# Binding the strand face of a DUF4440 protein

The DUF4440 domain-containing protein from an Acidobacteriota bacterium posed a problem of mixed chemistry. Its site spread aromatic and aliphatic side chains across several strands, with polar and charged groups alongside, so a binder had to cover a greasy surface while accommodating those groups. All structures and binding effects described here were computed, not measured.

Target sequence: MKTFVRRGLSVAMLLAISSVAPGQEPAKKVSVSNGEDRAALEKELWDADQQWLCSSGDGPYHKDYKECIEFRNQYWTNQFFEISPEGQVQTKAQMIAAQRAAHPSPGVGPYPDDFKLMAVYGNFALATDHTRLKRQSVDGKVSEIEVRVLRMFAKENGKWRPAGAALVPIRK

Starting minibinder: SYTFKVKSKKLPDGSTKLYILLVDEDDPNPENYKLVVVELPPDDDDGNADYKLERVGGTASEVDE

The two are predicted to dock like this:
Amino acid sequence: MKTFVRRGLSVAMLLAISSVAPGQEPAKKVSVSNGEDRAALEKELWDADQQWLCSSGDGPYHKDYKECIEFRNQYWTNQFFEISPEGQVQTKAQMIAAQRAAHPSPGVGPYPDDFKLMAVYGNFALATDHTRLKRQSVDGKVSEIEVRVLRMFAKENGKWRPAGAALVPIRK
Amino acid sequence: SYTFKVKSKKLPDGSTKLYILLVDEDDPNPENYKLVVVELPPDDDDGNADYKLERVGGTASEVDE
Repeated sequence: MKTFVRRGLSVAMLLAISSVAPGQEPAKKVSVSNGEDRAALEKELWDADQQWLCSSGDGPYHKDYKECIEFRNQYWTNQFFEISPEGQVQTKAQMIAAQRAAHPSPGVGPYPDDFKLMAVYGNFALATDHTRLKRQSVDGKVSEIEVRVLRMFAKENGKWRPAGAALVPIRK
Repeated sequence: SYTFKVKSKKLPDGSTKLYILLVDEDDPNPENYKLVVVELPPDDDDGNADYKLERVGGTASEVDE
């Protein structure tokens, strides 16, 4: 019998140092080598977040609405999801389909600020921001709510991509 | 104000569960949903993080040590 070294051997050996350190939970020790690495990642993730906001403001990545939707479809991870302020989970496919069908007034969408990187777990990162969310009802009326947002990012093909969001209404 | 608690748990197969609780310190009701559970696969450098949303909802005690 010929044991074929499939694709997995070289990949598995690349991470031998990370294999099975039983009982070693580095939960208290964030693997950020120094504050400069964390700050640089925070800036990168904030920049990534701004890139898909392309239609809701006049930021540096502005695109018309239709271009913005197609950019999001390319830029969000394949598993991107959103948890709405009402608690409903929408998949990337559901969100893109809904956006393609919509004809929103100019400026509808999210306006985030106060972005902060909270934690990194290898190829997955967590951040929060504050977002003013301008929404349009079926009768065309635009309203605004404020939400605290959990932002999730995942590395895909060596690049950080938006991986999901959970929107929590700020109560006044 | 809001604070943010994360608990990570490494499973025997090498995957990690993240329990993420977003806490509104001004809301005295701990039953308000704010728990997100995400599963991260074992370390794999095929360039994709293959994460999975496992659950939305649960109790705040799931993030207590």

The binder had 65 residues, so any higher residue number belongs to the target. Every change was made in the binder, and each variant was built from and compared with the incumbent, the best design up to that point.

## The hydrophobic face

The first variant combined L18->E and V56->I. L18, on binder strand 2, had rested against target Y121 and F124, and V56, on strand 4, against I83 and V89. The binder with these changes was predicted to be a far weaker hit than the starting design, which remained the incumbent. No reliable complex emerged. A charge against two aromatic rings was a plausible cause, though the larger isoleucine may have contributed.

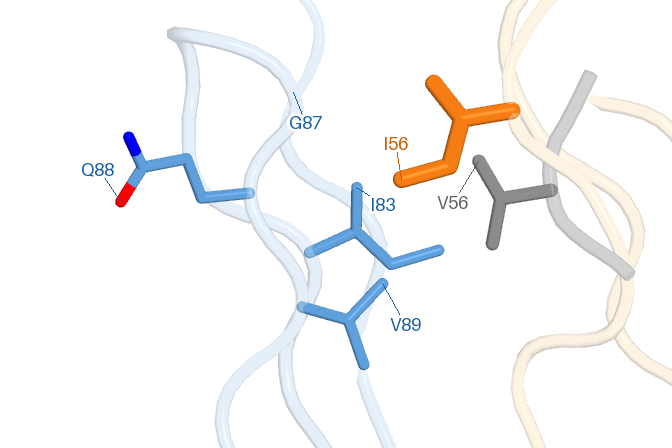
V56->I laid onto the earlier pose, with the old side chain gray, the new one orange, and target I83, G87, Q88 and V89 blue. Here and below, any dashes link polar atoms that lie close in one sampled model; the text follows the consensus of the predictions, so the two can differ.

Next came F4->L and N32->V. F4 had packed against target M118, L126, T128 and L150, while N32 only grazed R171. What the pair did, in the prediction, was sharply reduce binding. The binder could not be placed with confidence, perhaps because leucine covered less of that patch than a flat ring.

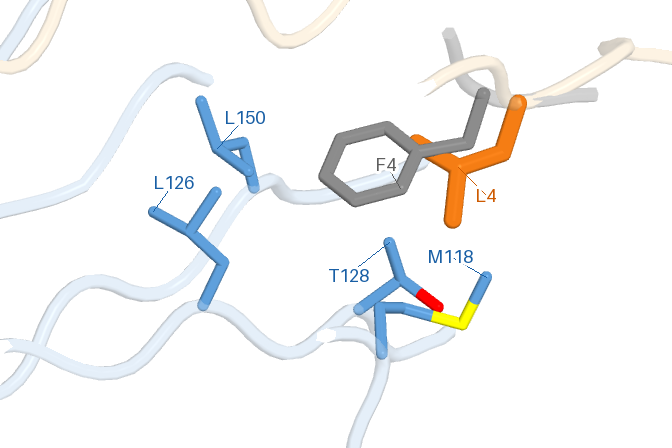
F4->L laid onto the earlier pose, beside target M118, L126, T128 and L150.

L22->F was paired with P41->V. L22 had touched target R148 and V168, and P41 had no lasting partner. This mutant was expected to bind more avidly than the incumbent, and replaced it. F22 kept both contacts and reached I170, while F4 exchanged L126 for R148 and V149. The larger ring may have filled the space better, although V41, still without a steady contact, could have helped by freeing strand 3 of a proline.

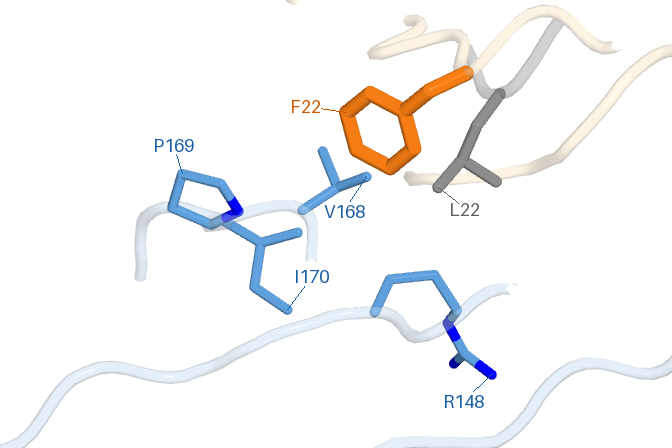
L22->F beside target R148, V168, P169 and I170.

## The surface around target F81 and F124

A49->L and Y51->D both altered strand 4. A49 had touched target N123 and A154 and paired backbones with K155. Y51 had lain against Q79, F81, F124, A154 and A163, with hydrogen bonds including one to T77. With these changes, the modelled complex was far less stable, and no dependable pose was found. Replacing so well connected a ring with a short acid was the likelier cause.

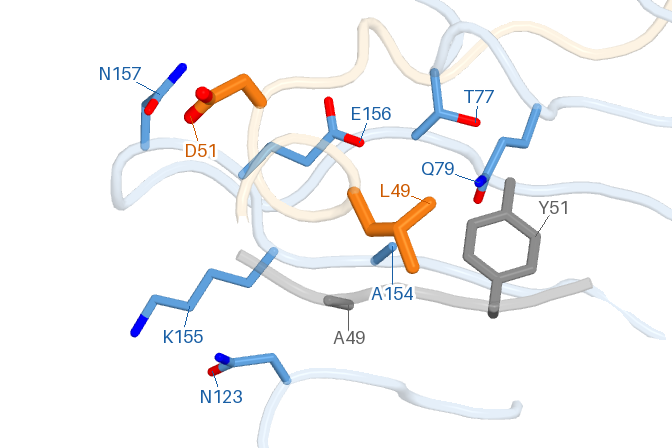
Y51->D and A49->L laid onto the earlier pose, near target T77, Q79, N123, A154 and K155.

Another variant carried E39->L, D43->V and L53->I. Neither acid had held a steady contact, whereas L53 had touched target F81, I83 and V89. This binder was a stronger predicted hit and became the incumbent. In a shifted pose, L39 met F81 and F124, V37 took over I83 from V36, and V41 took over F124 from V38. I53 kept only F81, and V43 found no partner. Better hydrophobic packing along strand 3 probably helped, but no single change could be credited.

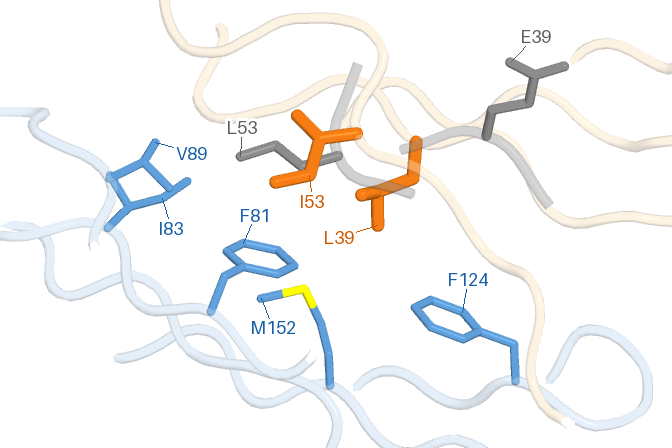
L53->I and E39->L among target F81, I83, V89, F124 and M152.

## The patch around target T128 and R148

F4->E, F22->A and Y51->K were made together. F4 had contacted target M118, T128, R148, V149, L150 and V168; F22 had covered R148, V168 and I170; and Y51 had occupied its site by F81 and F124. Their computed effect was to reduce binding greatly, leaving no trustworthy pose. Too much aromatic packing had presumably gone at once.

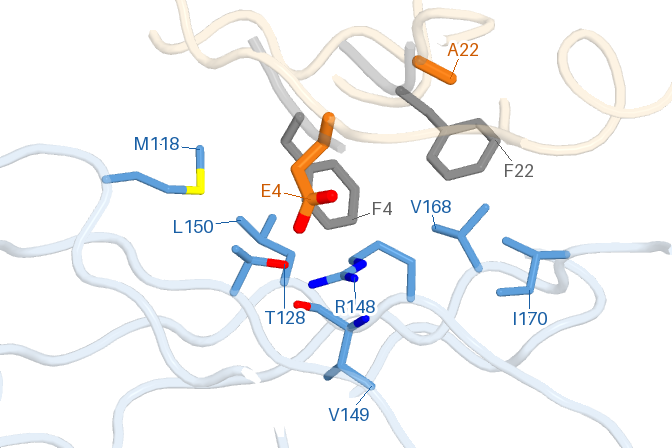
F4->E and F22->A laid onto the earlier pose, near target M118, T128, R148, L150, V168 and I170.

Y2->Q and F4->Q put amides on strand 1, where Y2 had leaned on target I170 and F4 had filled the patch around T128. The mutant was predicted to bind far less avidly than the incumbent. The pose shifted, with Q2 still touching I170 and hydrogen-bonding to the P169 backbone, but Q4 retaining only M118 and R148. That pointed to position 4 as the larger loss.

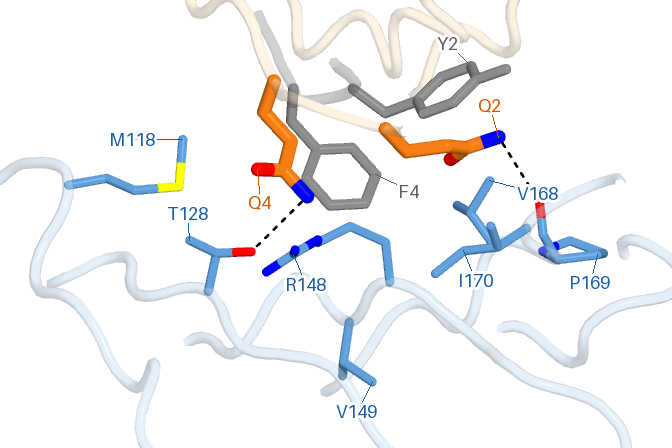
F4->Q and Y2->Q near target M118, T128, R148, P169 and I170.

## Binder strands 2, 3 and 4

V36->T came with A49->Q. V36 had touched target V168, and the A49 backbone had hydrogen-bonded to E156. Once the binder acquired both, the predicted complex was about as stable as before, so the incumbent stayed. T36 merely brushed the target, while Q49 lay against N123 and A154 and bonded through its backbone to Q79. Small gains and losses may have cancelled.

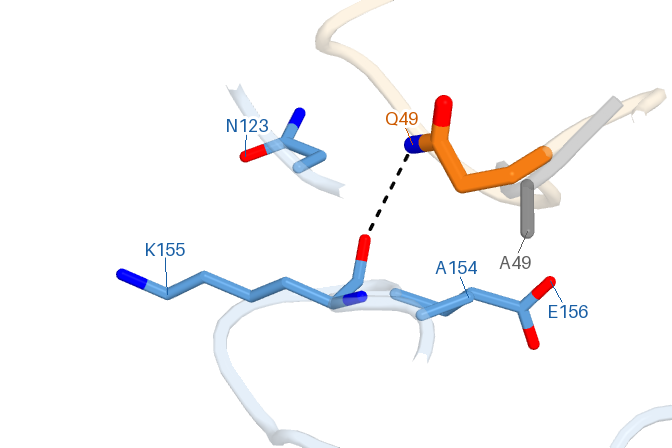
A49->Q beside target N123, A154, K155 and E156.

K34->E and I53->R replaced a lysine without a steady partner and an isoleucine resting on target F81. The resulting binder was predicted to be a comparable hit and was not kept. E34 formed a salt bridge with R171, and R53 lay along F81 and V89, but F22 lost I170. Exposed salt bridges often add little because water competes for both charges, and arginine's hydrocarbon stem may have stood in for isoleucine.

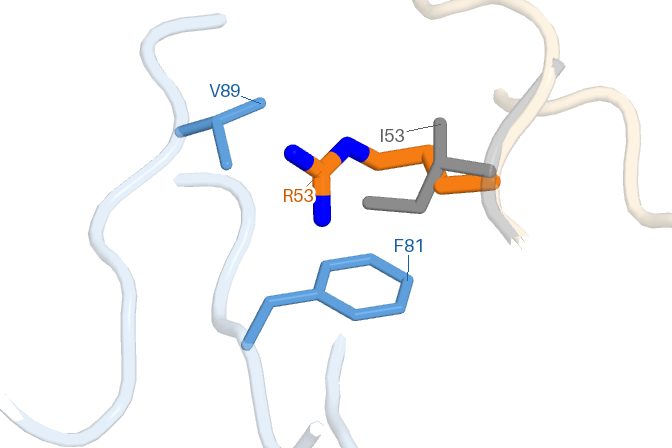
I53->R beside target F81 and V89.

L18->F and I20->T changed strand 2, where L18 had touched target Y121 and F124, and I20 had touched L126 and L150. What they did was reduce predicted binding. F18 kept the same partners, but T20 lost L126, suggesting that a smaller, polar side chain suited the two target leucines poorly. The ring at position 18 could not be cleared of a share.

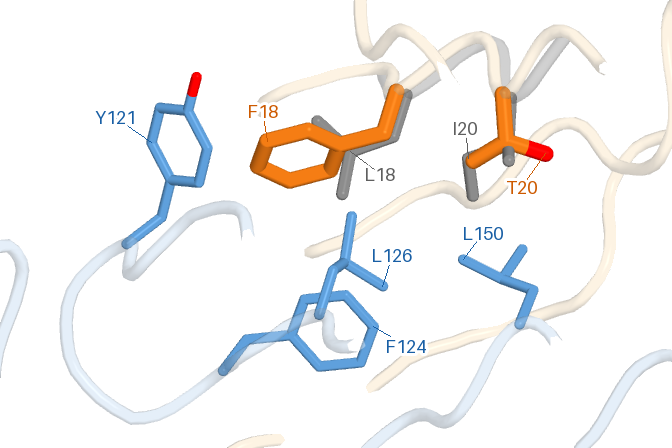
L18->F and I20->T against target Y121, F124, L126 and L150.

V41->P restored the original proline, alongside D45->A. V41 had packed against target F124, and D45 had only skimmed N123. This mutant was expected to bind less avidly than the incumbent. It adopted a different pose in which neither new residue held a contact. Proline lacks a backbone NH and may have disturbed strand 3.

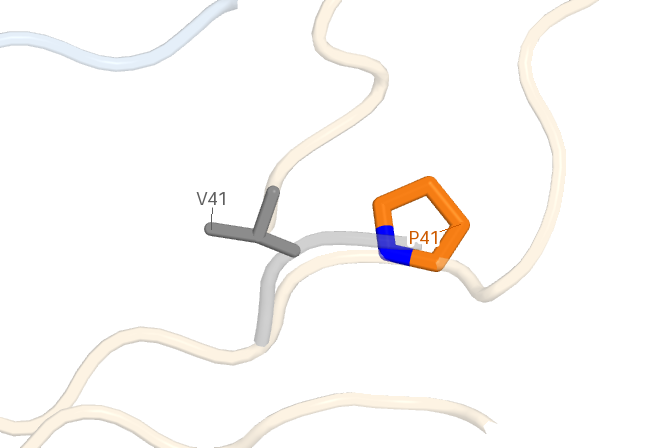
V41->P, with the old binder laid onto the new pose.

## Binder strand 1 and its neighbours

F4->S was combined with D50->M. F4 had spanned the target patch that included M118, T128 and L150, while D50 scarcely reached Q79. With these changes, the complex was predicted to be much less stable. The pose shifted, S4 touched only M118, and M50 remained marginal. Serine was probably too small and polar to replace the ring.

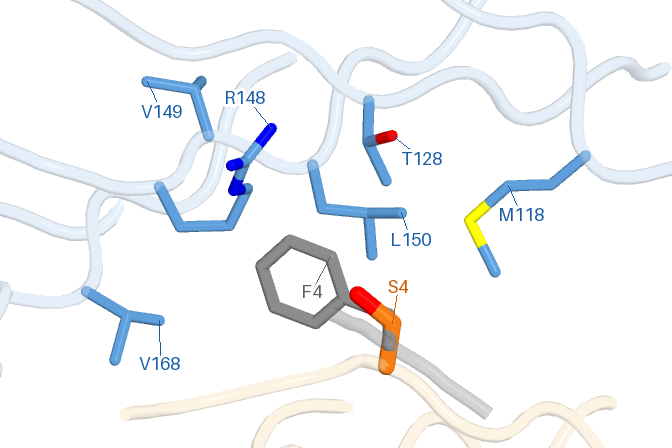
F4->S among target M118, T128, R148, V149, L150 and V168.

F4->R changed the same ring, and A49->V the alanine whose backbone had bonded to target E156. This binder was a far weaker hit in the prediction. In a different pose, V49 touched F124 and bonded through its backbone to N123, while R4 hydrogen-bonded to T128 but sat near target R148. Repulsion between the arginines may have compounded the loss of aromatic packing.

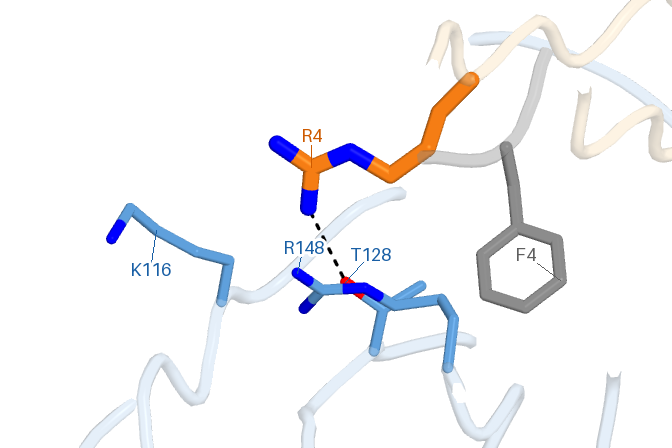
F4->R near target K116, T128 and R148, with the old binder laid onto the new pose.

F4->W was tried with P42->K. F4 had sat in its patch around target T128, and P42 had made no lasting contact. Together the changes boosted computed binding, and both were carried forward. W4 packed against M118, T128, R148 and L150 and hydrogen-bonded to T128, while K42 found no partner. Elsewhere, binder D26 gained a salt bridge with R171. An indole offers both a broad ring and a hydrogen-bond donor, which plausibly suited this patch, though removing a strand proline may also have helped.

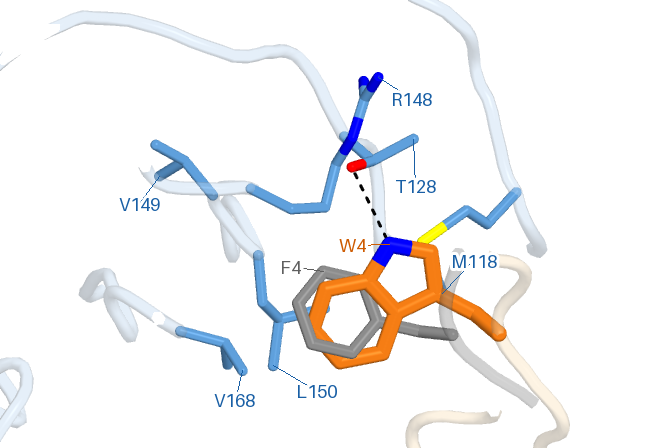
F4->W among target M118, T128, R148, V149, L150 and V168.

On the neighbouring strand came I20->Y and F22->T. I20 had contacted target L126 and L150, and F22 had contacted R148, V168 and I170. The mutant was modelled as binding far less avidly than the new incumbent. As the pose shifted, Y20 traded L126 for M118, T22 kept only V168, and W4 lost both L150 and its hydrogen bond to T128. Tyrosine may have crowded W4 while threonine left a gap.

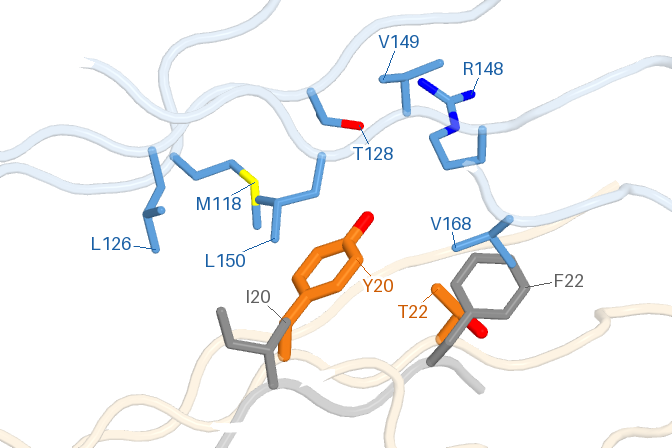
I20->Y and F22->T near target M118, L126, T128, R148, L150 and V168.

## The rim of the site

G47->K, A49->Q and I53->F all lay on strand 4. The G47 backbone had bonded to target N123, A49 had touched N123 and A154 and paired with K155, and I53 had touched F81 and V89. With all three changes, the predicted complex was less stable. Q49 and F53 kept those partners, and K47 paired backbones with N157 and G158. The contacts did not explain the decline.

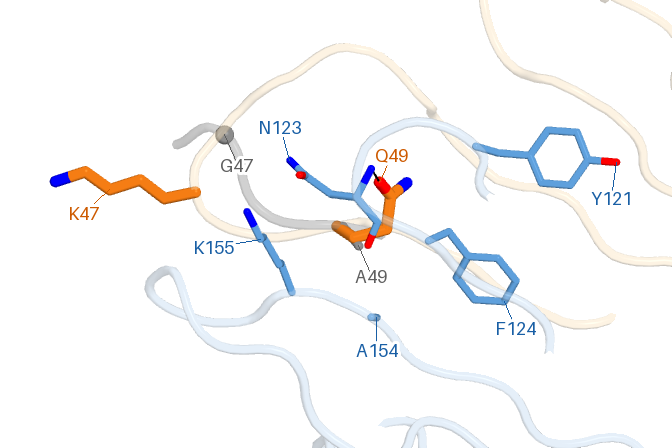
A49->Q and G47->K near target Y121, N123, F124, A154 and K155.

Y2->R accompanied V36->L. Y2 had rested on target I170 and hydrogen-bonded to R171, and V36 had touched V168. The computed effect was to reduce binding. Both new residues kept the packing partners, but R171 lost its hydrogen bonds to position 2 and its salt bridges with binder D24 and D26. An added positive charge may have unsettled that network.

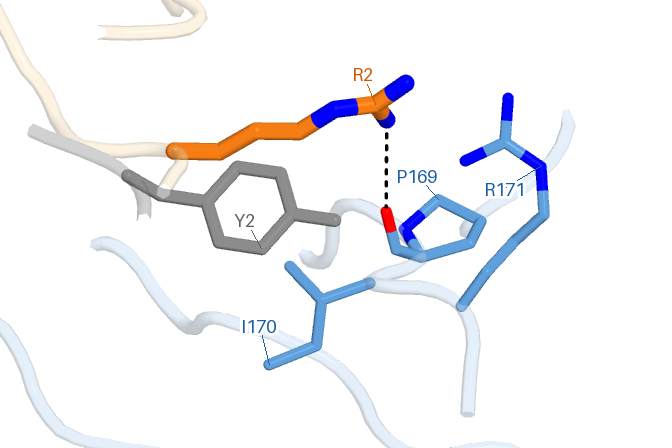
Y2->R beside target P169, I170 and R171.

V6->D was joined by A49->S. V6 had lain against target Y121 and L126, and A49 beside N123, A154 and K155. This mutant was expected to bind less avidly than the incumbent. In a shifted pose both positions kept their partners, and D6 added a hydrogen bond to Y121 and a salt bridge with target K29. However, binder D24 and D26 lost R171. That loss, and the cost of partly burying an acid, may have outweighed the new bonds.

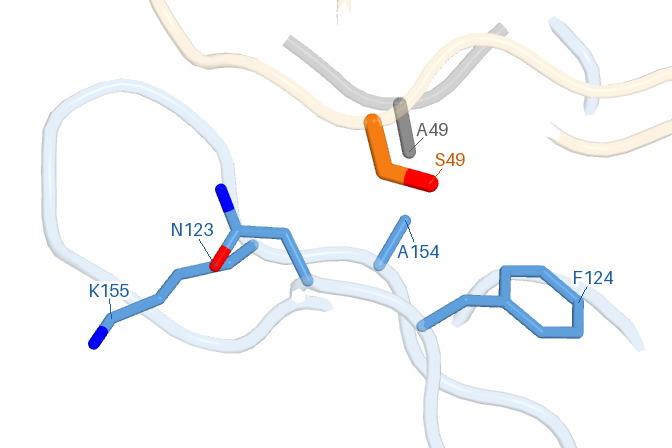
A49->S beside target N123, F124, A154 and K155.

## The interface as a whole

The best design carried F4->W, L22->F, E39->L, P41->V, P42->K, D43->V and L53->I. It was predicted to bind far better than the starting design, with a confidently modelled interface.

Final sequence: SYTWKVKSKKLPDGSTKLYILFVDEDDPNPENYKLVVVLLVKVDDDGNADYKIERVGGTASEVDE

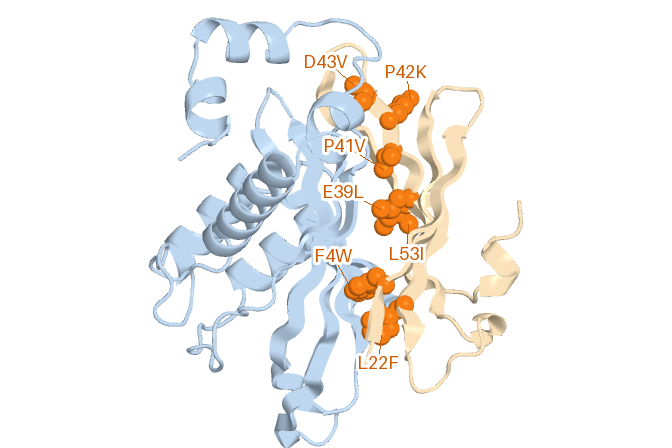
The final complex, with the target pale blue, the binder pale orange, and side chains that differ from the start as orange spheres.

The predictions favored aromatic anchors within a broad aliphatic surface. Binder position 4 did best with tryptophan facing target M118, T128, R148 and L150, position 22 with phenylalanine over V168 and I170, and position 51 with tyrosine beside F81 and F124. Aliphatic residues at binder positions 6, 18, 20, 37, 39, 41 and 56 covered the surrounding surface, while position 53 appeared to tolerate arginine as well as isoleucine. At the rim, the favored arrangement placed Y2, D24 and D26 around target R171.

Because changes always came in groups, these preferences remained inferences. The predictions went against variants that removed an aromatic anchor, put acids at positions 6 or 18, returned proline to position 41, or placed arginine near target R148 or R171. They favored keeping the hydrophobic face covered, with polar bonds added where they left that packing intact.